Biochemist: The target is a PIN domain-containing protein from Bacillota, possibly just one domain of it: MEYISSDTNVWIDFSVIGRTELPFRLPYTYIMNSDAIDDELLSPVGLCSELLRCGLVSVDLTIEEFDLAEEFGPRYPQLSIYDRIALAIAKVRKIVLLTGDGALRKAAKCESTLRRRQLQRLP

The starting binder is a nanobody: QVQLQESGGGLVQAGGSLRLSCAASGRTSGINAMGWFRQAPGKEREFVATIKSLSSKTYYTDSVKGRFTISRDNAKNTVYLQMNSLKPDDTAVYYCAAQLVGNSRVTLLESFAYWGQGTQVTVSS

Computed backbone of the complex, before any changes:
């Protein structure tokens, strides 16, 4: 099973178009840090529950990922803490980072996260 | 490996304020959250407030919302609990606690691995 680290905006975007299920039709397991899920998937109501039911996996940070997310602060001050967490997971676990955010994509290139997937543009 | 030391407790009249402090020392890397719990005589220890290390997001039990504020300094070694509009029901021993990364599969209380010795807060009528 191939794992994908995702930022929060990806799921909000799919929720806006009413197609939250689409990424889960692909043979990937999408993971997010538990704090990012709890703090950023609050709206619309029920999005968090729906994503978990569809197969989104909540993970805790390892100590290495925690330290790297802190290190990313001064390195990428334009990224939110939740974006830095998603990047840290992708880098440490050597998995693809799914994002539609150009700043996060650029940071991922700098960190040599080579197997990222980009959110397709809507419409 | 993490040492937690509370201070700032004491006796105060109802409606008063106190500020609790918790200093963390030792090996402080990997602390996911710090927070406060309290235990009144004859009752179980209960959650009061936490602050997450990375996000600085705060969480409170319902009975203290709007009256208590948890915060920390930028060095992330000291956490504070500002307690306003204190009531006799707030009388308890207040414990500082620290949660390590990787504890999401246990209850909230069990997820906190390190504890201070406690500081007494007494609110008189």
């Amino acid at each position: 099973m191939e794992y994908i680290s995702s930022d929060t905006n990806v799921w909000i975007d799919f929720s806006v178009i009413g197609r939250t299920e689409l990424p889960f039709r692909l043979p990937y397991t999408y993971i997010m840090n538990s704090d990012a899920i709890d703090d950023e998937l609050l709206s619309p109501v029920g999005l968090c529950s729906e994503l978990l039911r569809c197969g989104l996996v909540s993970v805790d940070l390892t100590i290495e990922e925690f330290d790297l997310a802190e290190e990313f602060g001064p390195r990428y001050p334009q990224l939110s803490i939740y974006d830095r967490i998603a990047l840290a997971i992708a880098k440490v676990r050597k998995i693809v980072l799914l994002t539609g955010d150009g700043a996060l994509r650029k940071a991922a290139k700098c960190e040599s996260t080579l197997r990222r997937r980009q959110l397709q543009r809507l419409p | 490996q993490v040492q937690l030391q509370e201070s700032g407790g004491g006796l105060v009249q109802a409606g008063g304020s106190l500020r609790l402090s918790c200093a963390a020392s030792g090996r402080t890397s990997g602390i996911n959250a710090m927070g406060w719990f309290r235990q009144a005589p004859g009752k179980e220890r209960e959650f009061v407030a936490t602050i997450k290390s990375l996000s600085s997001k705060t969480y409170y039990t319902d009975s203290v919302k709007g009256r208590f504020t948890i915060s920390r300094d930028n060095a992330k070694n000291t956490v504070y609990l500002q307690m306003n509009s204190l009531k006799p029901d707030d009388t308890a021993v207040y414990y500082c606690a620290a949660q390590l990364v990787g504890n999401s599969r246990v209850t909230l209380l069990e997820s906190f691995a390190y504890w201070g010795q406690g500081t007494q807060v007494t609110v008189s009528s």

Where does it sit?

Structural biologist: On a mostly helical site, where target Ile63, Phe66, Ile81, Tyr82 and Ile85 offer hydrophobic surface alongside acidic Asp35, Asp39 and, in a loop, Asp60. All structures and outcomes here are computed, with no experimental support. Numbering runs sequentially along each chain, without an antibody scheme. Each design alters the best binder so far, the parent sequence.

Biochemist: Binder Gly30 in CDR1 grazes target Phe66, and binder Ser53 in CDR2 rests against it. What is p.Gly30Asp + p.Ser53Phe likely to do to binding?

Structural biologist: Diminish it, by prediction. The new aspartate meets target Ile63, but the phenylalanine finds no lasting contact, perhaps being too large for the serine's spot.

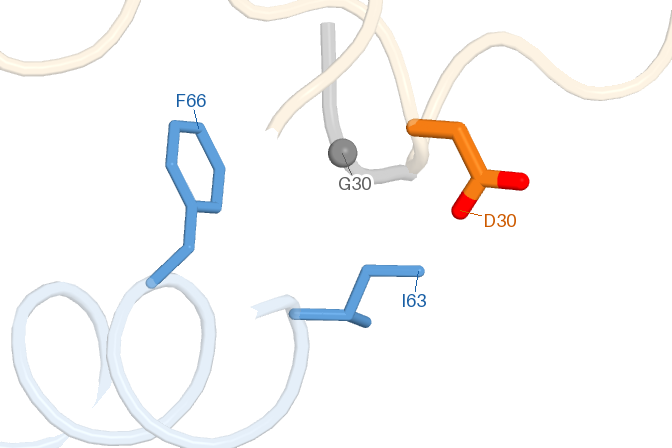
The p.Gly30Asp change, with the old residue gray, the new orange, and target Ile63 and Phe66 blue. Dashes in these pictures mark polar contacts in a single prediction; the text follows the consensus of the predictions, so the two can differ.

Biochemist: Binder Asn32 in CDR1 brushes target Asp35 and Phe66, while binder Ser55 in CDR2 lies against target Tyr82. Would p.Asn32Ile + p.Ser55Arg hold more firmly?

Structural biologist: No, far less firmly in the prediction. No reliable pose emerges, so contacts cannot explain why.

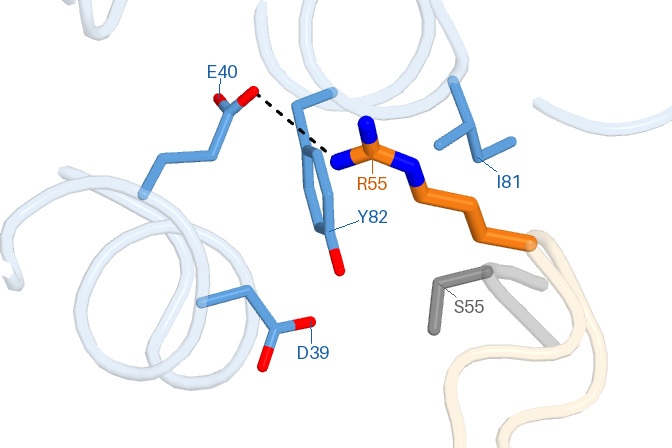
The p.Ser55Arg change with target Asp39, Glu40, Ile81 and Tyr82.

Biochemist: Binder Tyr59 in CDR2 hydrogen-bonds to target Asp39. Is changing it along with that same asparagine, p.Asn32Val + p.Tyr59Phe, a gain or a loss?

Structural biologist: A predicted loss. The new valine leans on target Phe66 while binder Val101 loses that contact, and the tyrosine's bond goes with its hydroxyl. Either could contribute.

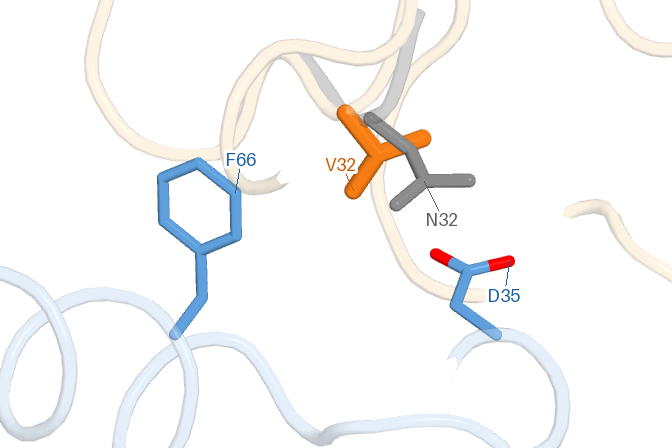
The p.Asn32Val change with target Asp35 and Phe66.

Biochemist: Binder Ser53 touches target Phe66, whereas binder Gln99 in CDR3 has no stable target partner. How would p.Ser53Phe + p.Gln99Pro change the interaction?

Structural biologist: It is predicted to weaken greatly, leaving no trustworthy pose. The phenylalanine may crowd the interface, or proline may distort CDR3.

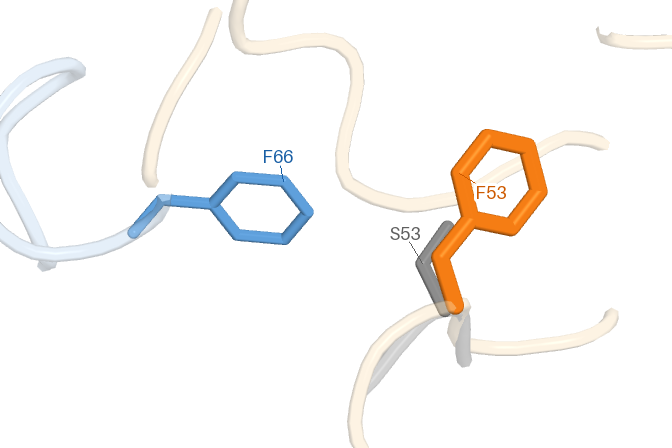
The p.Ser53Phe change with target Phe66.

Biochemist: What is p.Ser55Met + p.Tyr59Arg likely to do, given the old residues' contacts with target Tyr82 and Asp39?

Structural biologist: Little to predicted binding. Methionine reaches target Asp35 as well as Tyr82. Arginine finds no steady partner, but binder Lys57 gains a salt bridge to target Asp39, so gains and losses may cancel.

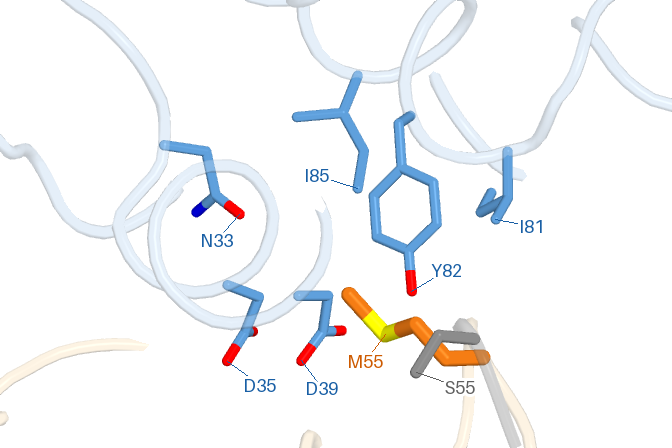
The p.Ser55Met change with target residues including Asp35, Asp39 and Tyr82.

Biochemist: Binder Leu54 in CDR2 nestles among target Phe66, Glu70, Ile81 and Ile85, and binder Ser104 in CDR3 hydrogen-bonds to target Asp60. Would p.Leu54Val + p.Ser104Thr grip more firmly?

Structural biologist: No, the modelled grip is far weaker, with no dependable pose. Valine may be too short to fill the leucine's niche, though threonine could share the blame.

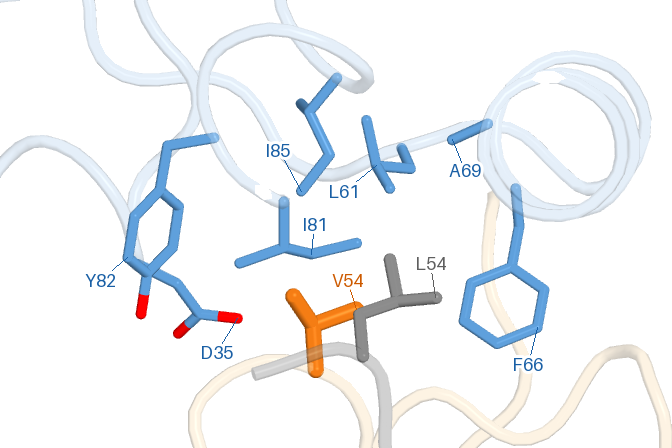
The p.Leu54Val change with target residues including Phe66, Ile81 and Ile85.

Biochemist: Binder Asn103 in CDR3 only skims target Asp60. Is p.Asn103Ser a gain or a loss?

Structural biologist: Seemingly neither; the prediction is a wash. Serine skims the same residue, suggesting this side chain contributes little.

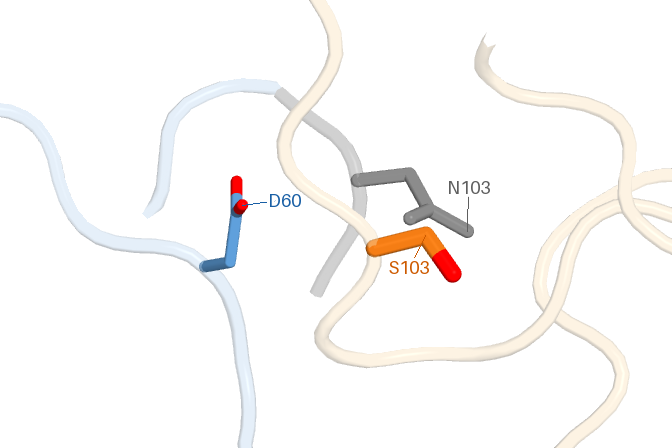
The p.Asn103Ser change with target Asp60.

Biochemist: Binder Gly102 in CDR3 lightly touches target Asp60 and Leu61. How would p.Gly102Asn change the interaction?

Structural biologist: It is expected to weaken it, despite a new hydrogen bond between its backbone and that of target Leu61. The contacts don't explain this; perhaps the loop needs glycine's backbone freedom.

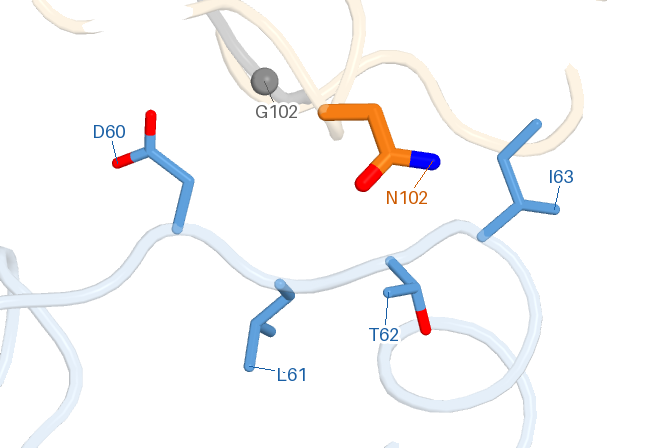
The p.Gly102Asn change with target Asp60, Leu61, Thr62 and Ile63.

Biochemist: Binder Ser29 in CDR1 grazes target Asp67. What is changing it and that glycine, p.Ser29Ile + p.Gly102Val, likely to do?

Structural biologist: Sharply diminish predicted binding, with no convincing pose. Losing glycine may hurt again, and isoleucine may sit poorly beside a carboxylate.

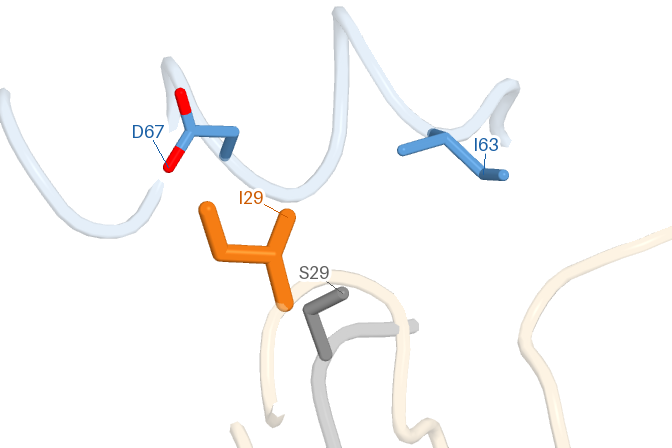
The p.Ser29Ile change with target Ile63 and Asp67.

Biochemist: Would p.Ser53Ala, trimming the serine that rests on target Phe66, give a firmer hold?

Structural biologist: No, the computed hold is about the same. Alanine keeps that contact, although binder Lys52 loses its packing against target Asp35. Small size seems to matter more here than the hydroxyl.

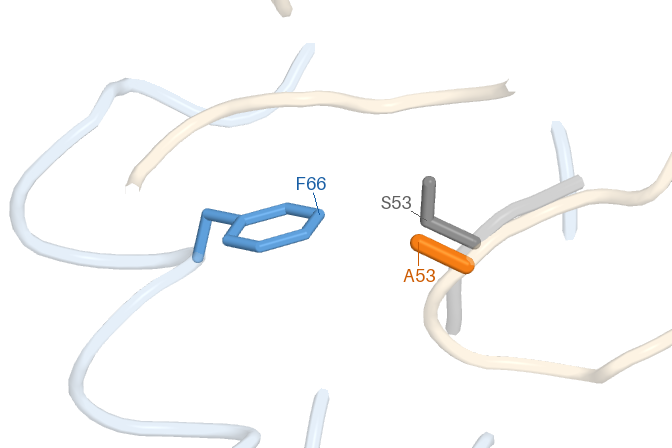
The p.Ser53Ala change with target Phe66.

Biochemist: Binder Ile31 in CDR1 brushes target Phe66, and binder Ser55 meets target Tyr82. How would p.Ile31Leu + p.Ser55Thr change the interaction?

Structural biologist: It strengthens the predicted interaction, and this design becomes the parent sequence. Leucine still only brushes target Phe66, while threonine spans target Asp35 and Tyr82. Binder Ser29 gains a hydrogen bond to target Asp67, while binder Tyr59 and Ser104 lose hydrogen bonds to target Asp39 and Asp60. Threonine's extra methyl may improve the fit, but neither change appears alone.

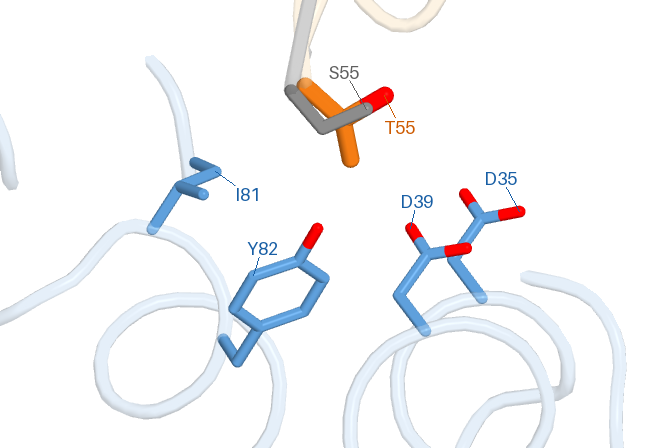
The p.Ser55Thr change with target Asp35, Asp39, Ile81 and Tyr82.

Biochemist: Binder Lys52 in CDR2 forms a salt bridge with target Asp35, which that threonine also touches. What is p.Lys52Gln + p.Thr55Val likely to do?

Structural biologist: Diminish predicted binding. Glutamine offers target Asp35 only a hydrogen bond, valine keeps only target Tyr82, and binder Ser53 stops resting on target Phe66. Losing the charge pair is a plausible cause, as is losing the hydroxyl.

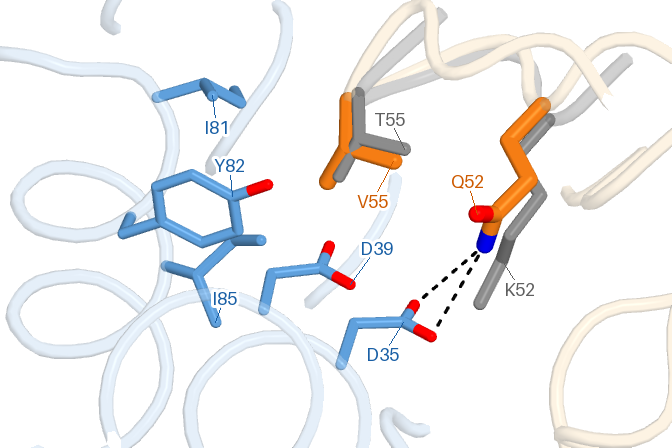
The p.Lys52Gln + p.Thr55Val changes with target residues including Asp35 and Tyr82.

Biochemist: Binder Val101 in CDR3 sits against target Ile63 and Phe66. Would p.Val101Phe hold more firmly?

Structural biologist: No, far less firmly, by prediction. There is no reliable pose, probably because the ring is too bulky for this space.

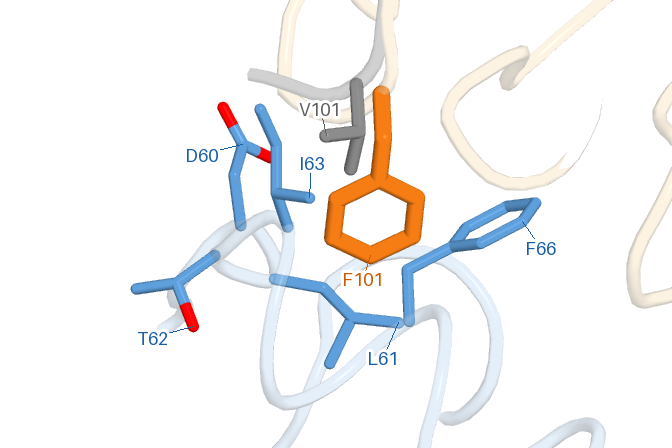
The p.Val101Phe variant laid onto the parent's pose, with target Asp60, Leu61, Thr62, Ile63 and Phe66.

Biochemist: Binder Gly102 skims target Asp60 and Leu61, and binder Ser104 now only grazes that aspartate. Is p.Gly102Met + p.Ser104Arg a gain or a loss?

Structural biologist: A large predicted loss, even though arginine forms a salt bridge with target Asp60 and a hydrogen bond with target Ser34. Methionine hardly touches the target, and binder Ser29 loses its bond to target Asp67. Replacing glycine may outweigh the new bonds.

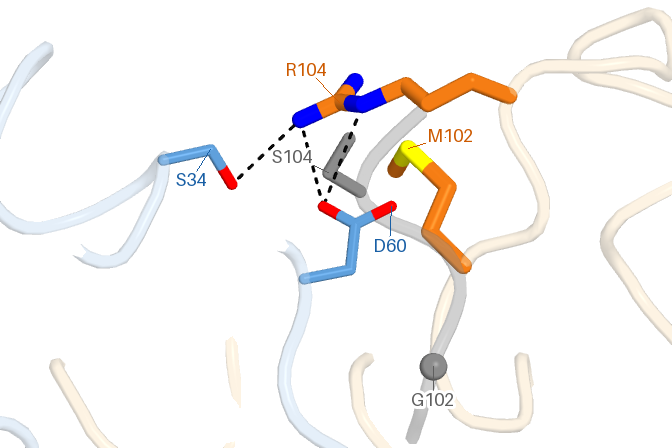
The p.Gly102Met + p.Ser104Arg changes with target Ser34 and Asp60, the parent laid onto the new pose.

Biochemist: Binder Asn32 now just brushes target Phe66. How would p.Asn32Tyr change the interaction?

Structural biologist: It is predicted to strengthen it, and the change joins the parent sequence. Tyrosine lies against target Asp35 and hydrogen-bonds to it. Its reach and hydroxyl probably supply what isoleucine and valine cannot.

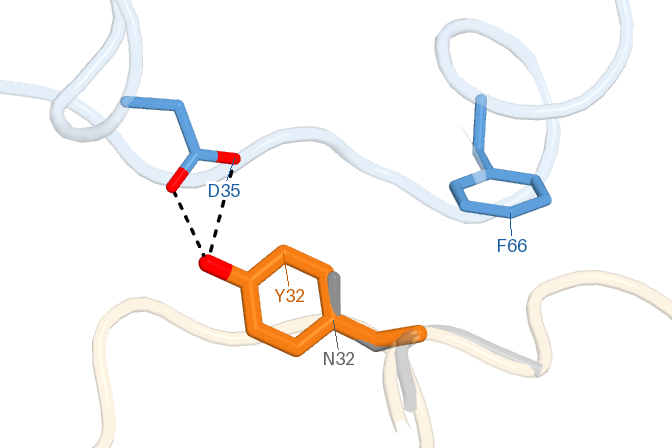
The p.Asn32Tyr change with target Asp35 and Phe66.

Biochemist: Binder Leu31 and Gly102 lightly touch target Phe66 and Asp60, respectively. What is p.Leu31Val + p.Gly102Ser likely to do?

Structural biologist: Diminish modelled binding. Both light contacts persist, but binder Lys57 trades the parent's salt bridge with target Asp39 for simple packing. A need for glycine fits again, though valine may contribute.

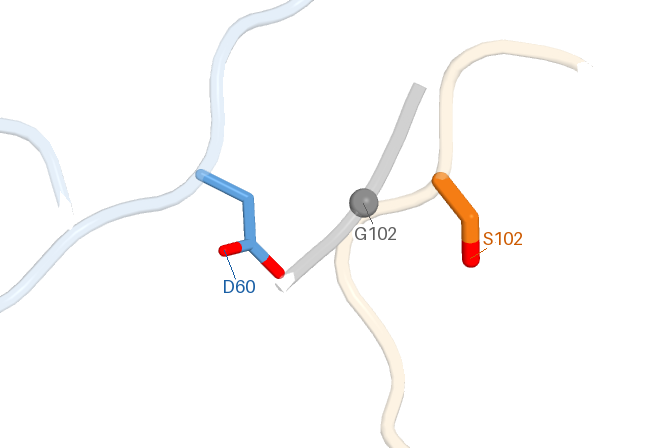
The p.Gly102Ser change with target Asp60.

Biochemist: Binder Asn103 still skims target Asp60. Would p.Asn103Ser give this parent sequence a firmer hold?

Structural biologist: No, the predicted hold is about as before. The serine has no lasting contact, binder Ser53 slips off target Phe66, and binder Lys57 again swaps its salt bridge for packing. That swap alone therefore seems to cost little.

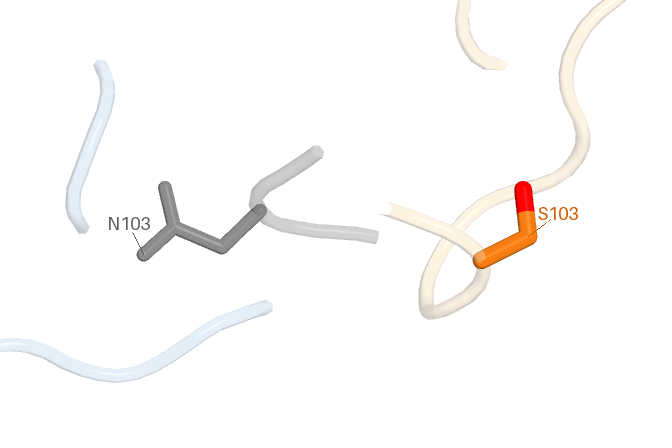
The p.Asn103Ser change, the parent laid onto the new pose, with no target residue near enough to draw.

Biochemist: Binder Tyr59 now lacks a steady partner, while binder Val101 rests on target Ile63 and Phe66. Is p.Tyr59Asp + p.Val101Thr a gain or a loss?

Structural biologist: A predicted gain, and both changes are kept. Threonine retains valine's contacts, adds target Leu61 and hydrogen-bonds to its backbone, while aspartate makes no stable contact. A hydroxyl on a valine-sized side chain plausibly explains this, though the two effects cannot be separated.

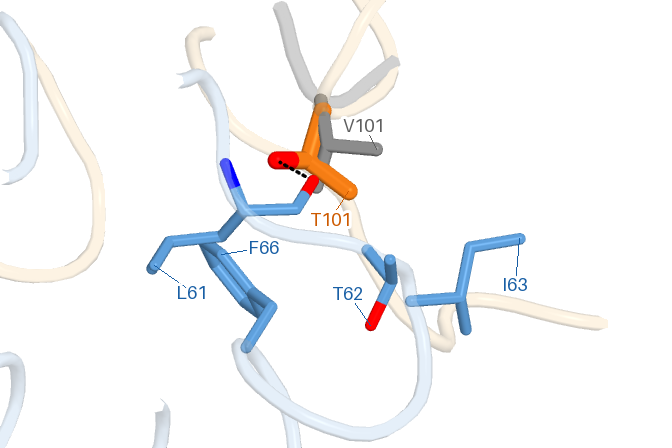
The p.Val101Thr change with target Leu61, Thr62, Ile63 and Phe66.

Biochemist: Which design is best overall?

Structural biologist: That one, carrying p.Ile31Leu + p.Asn32Tyr + p.Ser55Thr + p.Tyr59Asp + p.Val101Thr. Its predicted binding is far better than at the start, and its interface is confidently modelled: QVQLQESGGGLVQAGGSLRLSCAASGRTSGLYAMGWFRQAPGKEREFVATIKSLTSKTDYTDSVKGRFTISRDNAKNTVYLQMNSLKPDDTAVYYCAAQLTGNSRVTLLESFAYWGQGTQVTVSS

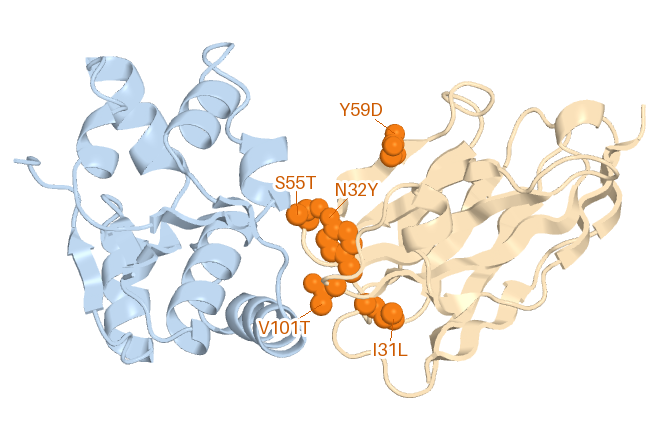
The final complex, target pale blue and binder pale orange, with side chains that differ from the start as orange spheres.

Biochemist: So what does this target want from a binder?

Structural biologist: The predictions favor snug hydrophobic packing surrounded by partners for its aspartates. Binder Leu54 fills the niche by target Phe66, Ile81 and Ile85, binder Thr55 covers target Tyr82, and binder Thr101 combines compact packing with a bond to the target's backbone. Target Asp35 suits the charge of binder Lys52 and the long hydrogen-bond donor of binder Tyr32. Binder Lys57 meets target Asp39, binder Ser104 bonds to target Asp60, and binder Ser29 and the Gly30 backbone bond to target Asp67.

On the binder, the predictions also favor a small residue at 53 and glycine at 102, while 59 and 103 seem more tolerant. They disfavor an aromatic ring at 101 and, judging only from paired changes, a shorter side chain at 54, an uncharged one at 52 or a branched aliphatic one at 32.